Antibody design against the ATP synthase F1 epsilon subunit

The target is ATP synthase F1 subunit epsilon from unclassified Candidatus Pelagibacterales.

Target sequence (residues cited without a prefix): MSDLFNFSVVTPEQTYLDGEASMVVVPGIEGDIGFLANHANIITSLRPGTIVVTSDKDTNSFNVEKGFVKFSENKLLVVAEGIVSE

Starting Fv (heavy chain H: and light chain L:, each numbered sequentially): VH: QVQLVQSGGGVVQPRRSLRLSCAASGFTFSSKDMHWVRQAPGKGLEWVAVILNDGSLSYYADSVKGRFTVSRDNSKNTLYLQMNSLRAEDTSVYYCAREGPLDPKTKGWTLVLDTWGQGTLVTVSS VL: QPVLTQPPSASGSPGQRVTISCSGSSSNIGVLLVNWYQQLPGTAPKLLIYSNNKRPSGVPDRFSGSKSGTSASLAISGLQSEDEAVYYCAALDVSLITEEVFGGGTKLTVL

Folding the sequences together gives this model.
């Protein structure tokens, strides 16, 4: 059983995606970052690339053009622009 | 009830130091990122600093970087701002504030300061 | 200069509707959510509107927020004398990681 953490993806118009995940992989400017529950605190910018969200038994992905992520309080915030579903 | 009670202000000469305190109650302090925001007399709000919930990372406005240090003692539910090398332009009311989602139905991240302390006046005067 | 631009003052008579504007850029309001704070005279700021248009518990529904493009707006209907305060818009800026940027504030006078 994988531990869960809350996440949000925020766009100019609304909260784009909100939920719980066991893993989120983001395209950080210094390389891909995989987040698990109780990950160390980090704030970093995103490069264009794919975000992969794993929750329960499902895996979802979508592309972003730019933004940043913050992991703190066992929560992940993705602030993103240019989201394109795959 | 959620509460932030501030102390430690006063009148101080330039290039001296002062330490502000912000005592938290009514919530799990160690689960929340905490901020300092200041307001010069007759002016608007200016963000000063943030410290993440576990104290591992801190970020500062350029105007105070290198002079101010934010810290927290999660065992005492207390947030601090150490202000060194004070300047006249640092004269302000200093507010501590809690970051977080305030609506239980808004899961995930809402980047907002939902609870503020009462403010502490710091006057830097010769 | 504040990153977000607000008119320095606004006014209205009791019962009227007043709108306070907030102008930003593509790096903040254009891509991120807007919050509004109310500061009554002699008091600390208080959260009034978050996530563009949501009200915390205890804030009357005569306060409403909206966002279009790089601008946001706070509307107050049924204006009351107790609404006399300074109103600040705020947003995160993608170029200023972790920092909430504020507008310069709008002093609302109830005539």

All the structures and binding outcomes here are predicted, and none has been measured.

Trial 1 changes V to N at position L:31 and T to R at position L:98. The pair is disfavored by the calculation. In the starting design, our first template, L:V31 rests against P12 and E81, while L:T98 just grazes I43. The variant cannot be placed reliably on the target. Putting more polar groups beside proline and isoleucine may be costly, but either change could be responsible.

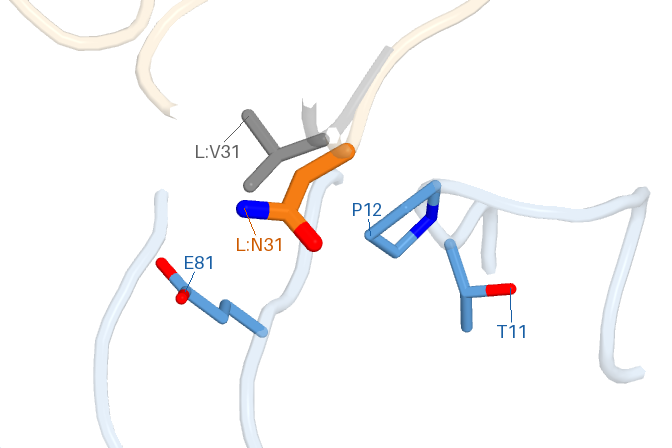
V to N at position L:31, overlaid on the template's pose near T11, P12 and E81, with the old side chain gray, the new one orange and target residues blue. Dashes in these pictures mark polar contacts in a single prediction; a bond that most other predictions lack is treated as absent in the text.

Trial 2 changes G to S at position H:108, and the result is expected to be a weaker binder. H:G108, in CDR-H3, hydrogen bonds to D18 through its backbone. Serine could in principle do the same, yet the model finds no dependable binding position, so the contacts leave the loss unexplained.

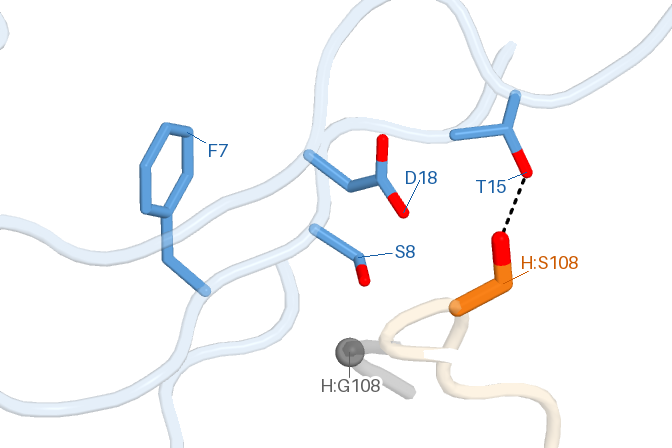
G to S at position H:108, with target F7, S8, T15 and D18.

Trial 3 tries L to W at position H:52 in CDR-H2. The calculation disfavors it. The leucine lies against N41, and with tryptophan the arrangement of the complex becomes uncertain. My guess is that the rigid indole is too bulky for this spot.

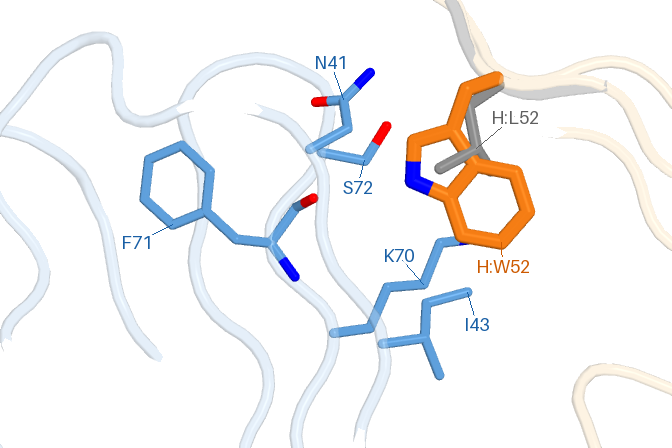
L to W at position H:52, overlaid on the template's pose near N41, I43, K70, F71 and S72.

Trial 4 changes L to Q at position H:102, and this is expected to be a much stronger binder. The leucine has no lasting contact with the target, whereas glutamine lies against K75, where a polar amide is plausibly the more suitable neighbor. The whole antibody also shifts. H:D33 gives up its salt bridge to K70 and its hydrogen bonds to S72 and E73, and bonds to N41 instead, while H:L52 settles against I42 and I43. The gain may owe as much to this repositioning as to the glutamine's own contact. This variant becomes the template.

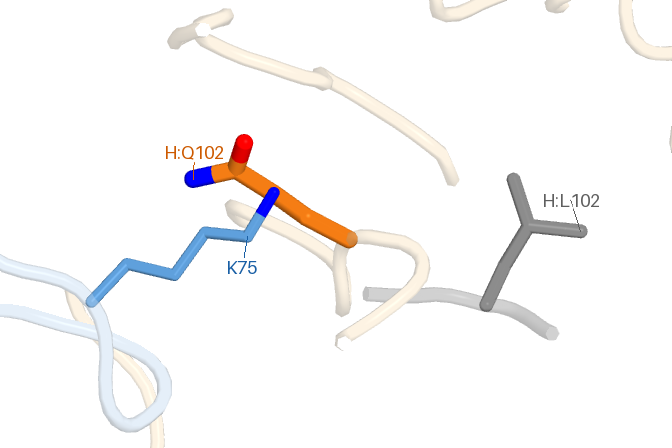
L to Q at position H:102 beside K75, with the old binder overlaid on the new pose.

Trial 5, E to H at position H:99, is heavily disfavored by the calculation. In the template this CDR-H3 glutamate forms a salt bridge with K70 and a hydrogen bond to S72. Histidine has no negative charge to offer the lysine, which probably explains why no convincing complex emerges.

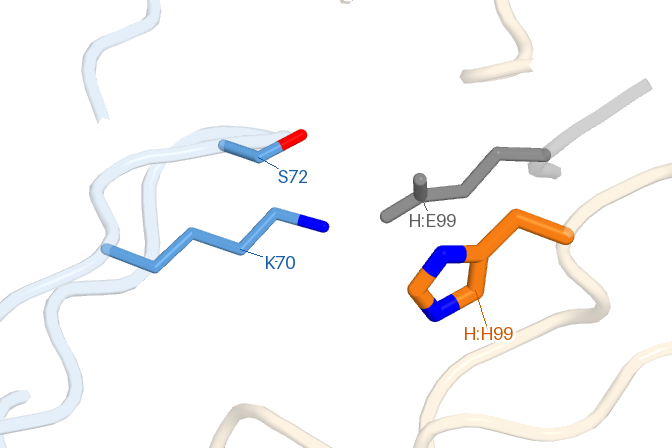
E to H at position H:99, with target K70 and S72.

Trial 6 combines G to S at position H:100 with Q to H at position H:102. Expect a much weaker binder. H:G100 only brushes E73, and H:Q102 supplies the contact with K75. The variant's placement is unresolved. A ring may be a poor substitute for the flexible glutamine, or the loop may need its glycine, and this trial cannot separate the two.

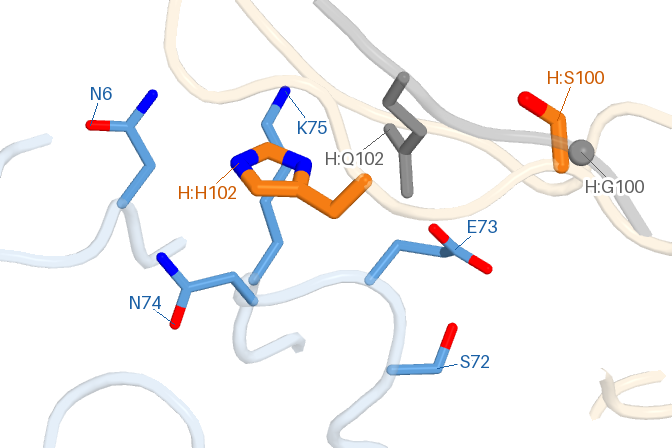
Q to H at position H:102 and G to S at position H:100, overlaid on the template's pose near N6, S72, E73, N74 and K75.

Trial 7 pairs W to F at position H:109 with V to G at position L:31, and the calculation strongly disfavors the combination. H:W109 covers K70, K75, L76 and L77 on the target's strands, while L:V31 now sits on V10 and Q14. Both changes remove nonpolar surface, though phenylalanine keeps an aromatic ring and glycine keeps no side chain at all. With no trustworthy model of the complex, I can't divide the blame.

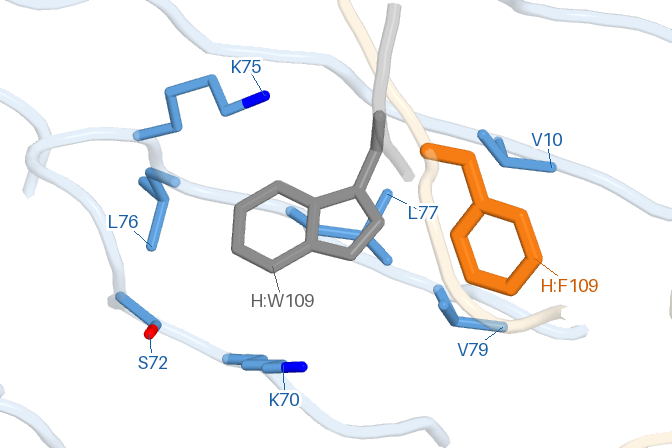
W to F at position H:109, with target V10, K70, S72, K75, L76, L77 and V79.

Trial 8 changes G to H at position H:100 and V to Y at position L:94. This variant is expected to bind far more weakly. L:V94, in CDR-L3, makes a compact hydrophobic contact with P12 and V79, and H:G100 sits at the edge of E73. Large rings could crowd either site, although the predicted complex is too uncertain to show it.

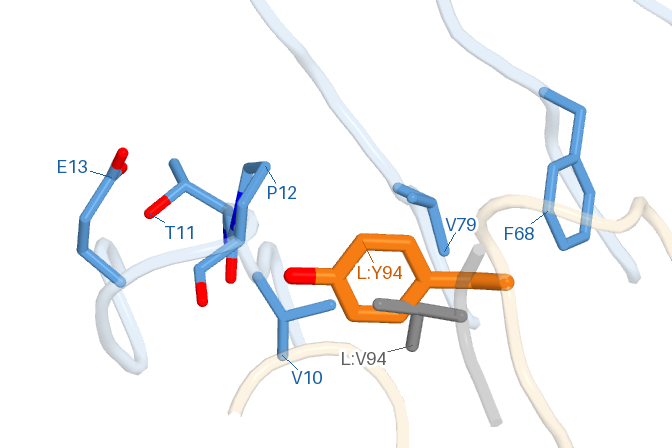
V to Y at position L:94, with target V10, T11, P12, E13, F68 and V79.

Trial 9 makes a single change, V to S at position L:31 in CDR-L1, which is strongly disfavored by the calculation. Where valine lies on V10 and Q14, serine hydrogen bonds to the target backbone from T11 through Q14, and its own backbone bonds to T15. But the antibody moves: H:D33 leaves N41 and returns to K70 and S72, close to the like charge of E73, and H:L52 loses I42. Extra hydrogen bonds evidently need not make a better design. I infer that valine's nonpolar contact helps seat the antibody, which would also fit trials 1 and 7.

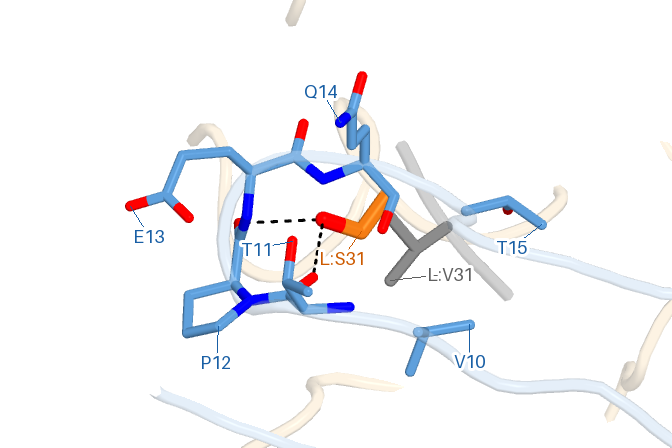
V to S at position L:31, with target V10 through T15.

Trial 10 puts in P to K at position H:101. A weaker binder is expected. Lysine might look like a natural partner for nearby E73, but like the proline it only skims that residue, and no salt bridge forms. The contacts don't account for the drop, though proline may help hold CDR-H3 in shape.

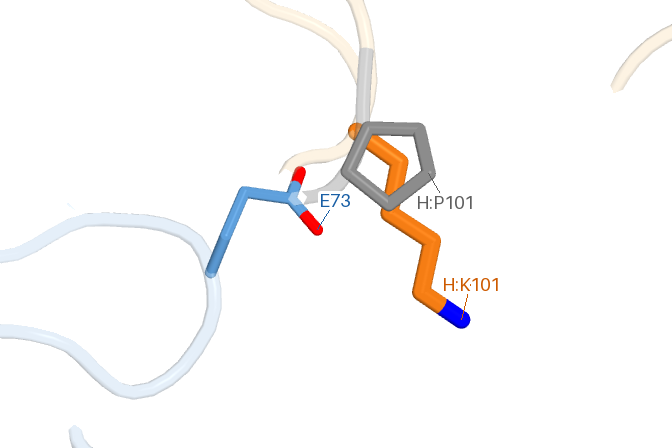
P to K at position H:101, with target E73.

Trial 11 is L to S at position L:32, and the calculation disfavors this variant. The leucine makes glancing contact with L77, which serine does not maintain, and L:V94 trades P12 for V10. A small polar group probably leaves this hydrophobic part of the target less well covered.

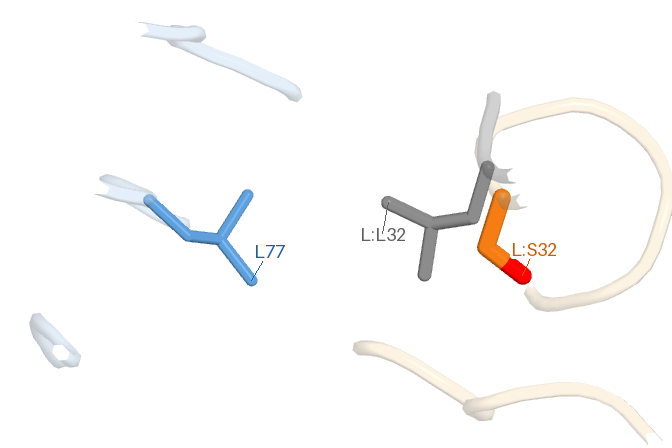
L to S at position L:32, with target L77.

Trial 12 changes G to D at position H:100 and K to V at position H:105, giving what is expected to be a far weaker binder. H:K105 has no persistent target contact, and the variant has no well-defined placement. Aspartate would bring a negative charge near E73. However, serine and histidine at H:100 also appear in heavily disfavored variants, so a need for glycine is the simpler guess. It stays a guess because each came with another change.

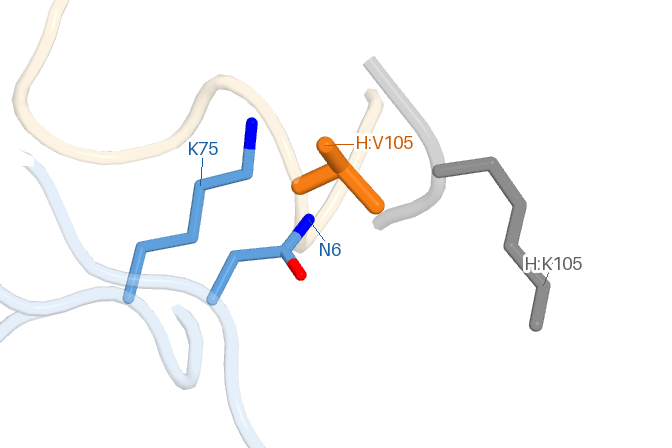
K to V at position H:105, overlaid on the template's pose near N6 and K75.

Trial 13 tests D to Q at position H:33 in CDR-H1. It is sharply disfavored by the calculation. Glutamine keeps the hydrogen bond to N41 and also leans against that residue, while H:L52 loses its contact with I42. That seems little for so large an effect. The shorter length or negative charge of aspartate may matter in ways the contacts don't show.

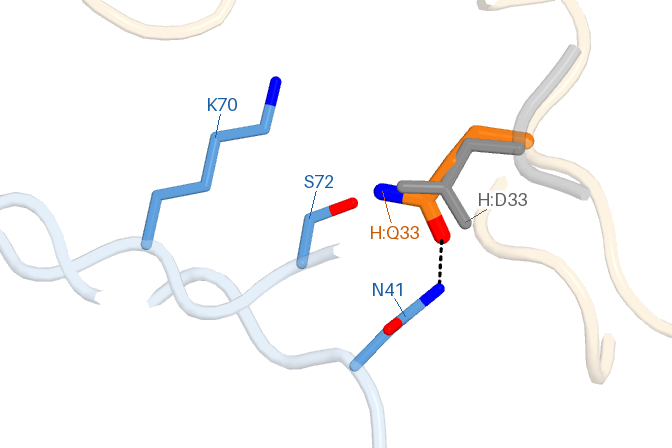
D to Q at position H:33, with target N41, K70 and S72.

Trial 14 combines D to L at position H:103 with S to A at position L:27, and the expectation is a much weaker binder. In the template, the backbone of H:D103 hydrogen bonds to K75, and L:S27 touches P12 and shares a backbone-to-backbone hydrogen bond with it. Neither bond strictly needs the side chain, yet the model cannot settle on a complex. Losing an acid near K75 is a possible cause, but it is not isolated here.

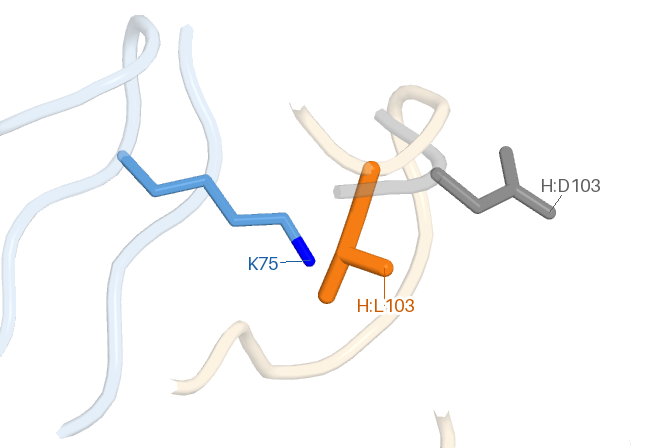
D to L at position H:103, overlaid on the template's pose near K75.

Trial 15 changes G to I at position H:108 and S to G at position L:27. The pair is favored by the calculation. H:I108 keeps the glycine's backbone hydrogen bond to K75, and L:G27 keeps the backbone bond to P12 while giving up the serine's packing. Elsewhere, H:Q102 gains a backbone bond to E73, H:T106 bonds to K75 and H:L52 touches N41, while H:P104 loses its bond to N6.

The benefit may come from a subtle reshaping of the loops, and neither change can be credited alone. H:108 clearly can accept a side chain here; the serine of trial 2 was tested on a template that sat differently. Both changes enter the template.

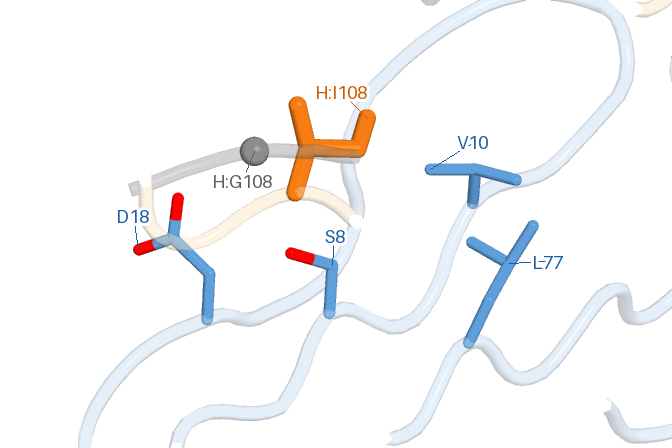
G to I at position H:108, with target S8, V10, D18 and L77.

Trial 16 pairs W to F at position H:109 with L to F at position L:32, and it is expected to be a stronger binder. H:F109 loses the tryptophan's hydrogen bond to S72 but lies against K70, S72, K75 and L77. L:F32 reaches L77, which the leucine in this template does not steadily touch. H:Q102 also gains a hydrogen bond to K75 as H:T106 loses one.

The two rings may cover the surface around L77 better together, consistent with the poor showing of serine at L:32. Since phenylalanine is acceptable at H:109 here, suspicion for trial 7 falls more on the loss of L:V31. Both changes are carried forward.

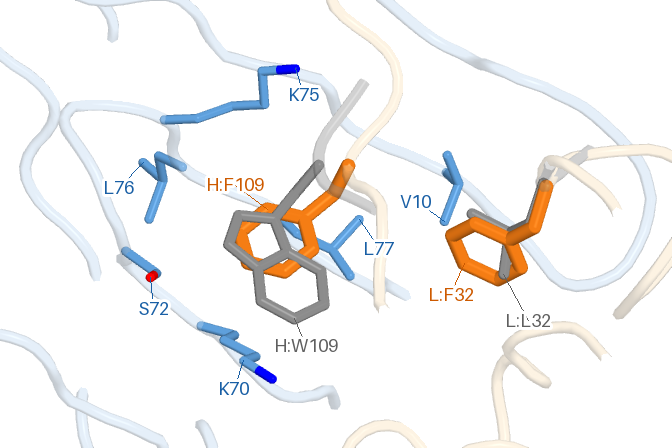
W to F at position H:109 and L to F at position L:32, with target V10, K70, S72, K75, L76 and L77.

Trial 17 makes the change L to A at position H:57 in CDR-H2, which the calculation favors. The leucine has only marginal contact with I42 and I43, and alanine has no steady contact at all. No new interaction explains the gain, though trimming a poorly fitting side chain might ease the approach. The alanine stays in the template.

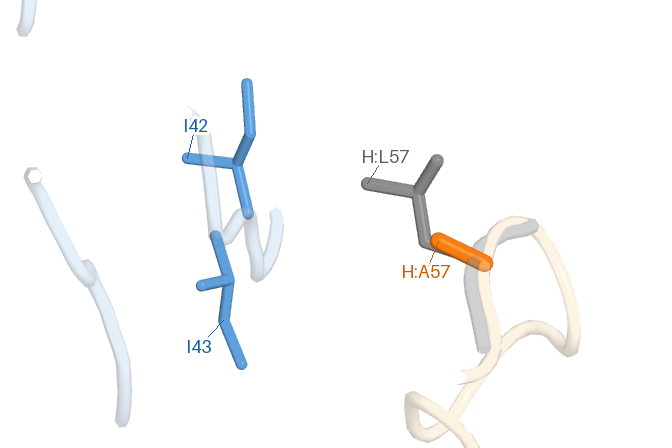
L to A at position H:57, with target I42 and I43.

Trial 18 changes Y to L at position H:59 and D to N at position H:103. The result is expected to be a weaker binder. Leucine still rests on I43 but cannot make the tyrosine's hydrogen bond to its backbone, and L:I97 loses contact with I43 too. H:N103 keeps the backbone bond to K75 but lacks the negative charge. New contacts from H:P104 to N6 and from L:S26 to E13 apparently do not compensate. The looser hold on I43 is a plausible cause, although the lost acid could contribute.

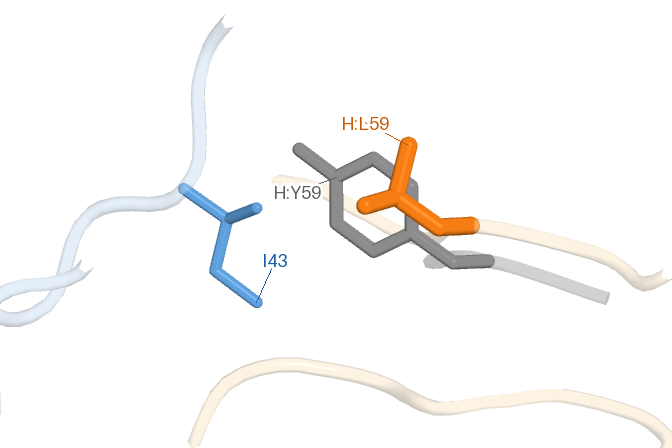
Y to L at position H:59, with target I43.

The best design overall is the template from trial 17, which is expected to be a much stronger binder than the starting Fv and has a confidently predicted interface. It carries H:A57, H:Q102, H:I108, H:F109, L:G27 and L:F32.

Final sequence: VH: QVQLVQSGGGVVQPRRSLRLSCAASGFTFSSKDMHWVRQAPGKGLEWVAVILNDGSASYYADSVKGRFTVSRDNSKNTLYLQMNSLRAEDTSVYYCAREGPQDPKTKIFTLVLDTWGQGTLVTVSS VL: QPVLTQPPSASGSPGQRVTISCSGSSGNIGVFLVNWYQQLPGTAPKLLIYSNNKRPSGVPDRFSGSKSGTSASLAISGLQSEDEAVYYCAALDVSLITEEVFGGGTKLTVL

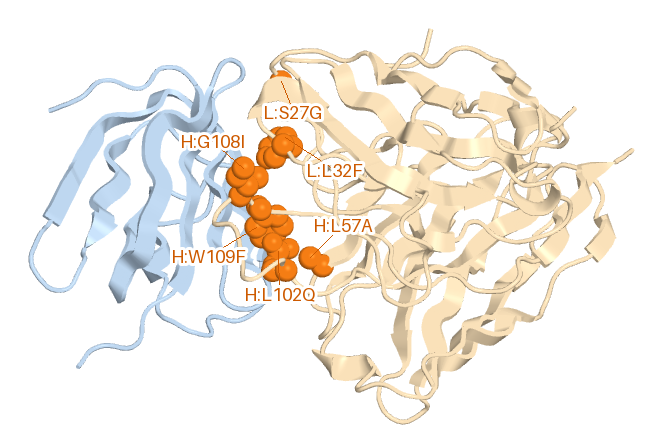
The whole final complex, with the target pale blue, the binder pale orange and side chains that differ from the start as orange spheres.

On this target, the predictions favor a CDR-H3 that engages the K70 to L77 stretch. That means an acid at H:99 for K70, glutamine at H:102 for E73 and K75, backbone hydrogen bonds to K75 from H:103, H:106 and H:108, and an aromatic ring at H:109. Across V10, P12, L77 and V79 they favor nonpolar side chains, with valine at L:31 and L:94 and phenylalanine at L:32, while L:26 and L:27 bond to the P12 backbone. Around N41 to I43 they favor aspartate at H:33, leucine at H:52, tyrosine at H:59 and a small residue at H:57, with L:I97 covering I43, F68 and V69.

They disfavor removing the acid at H:99, putting serine at L:31 or L:32, tryptophan at H:52 or glutamine at H:33, and swapping H:P101 for lysine. Replacing H:G100 or H:D103 also looks risky, though that evidence comes only from paired changes.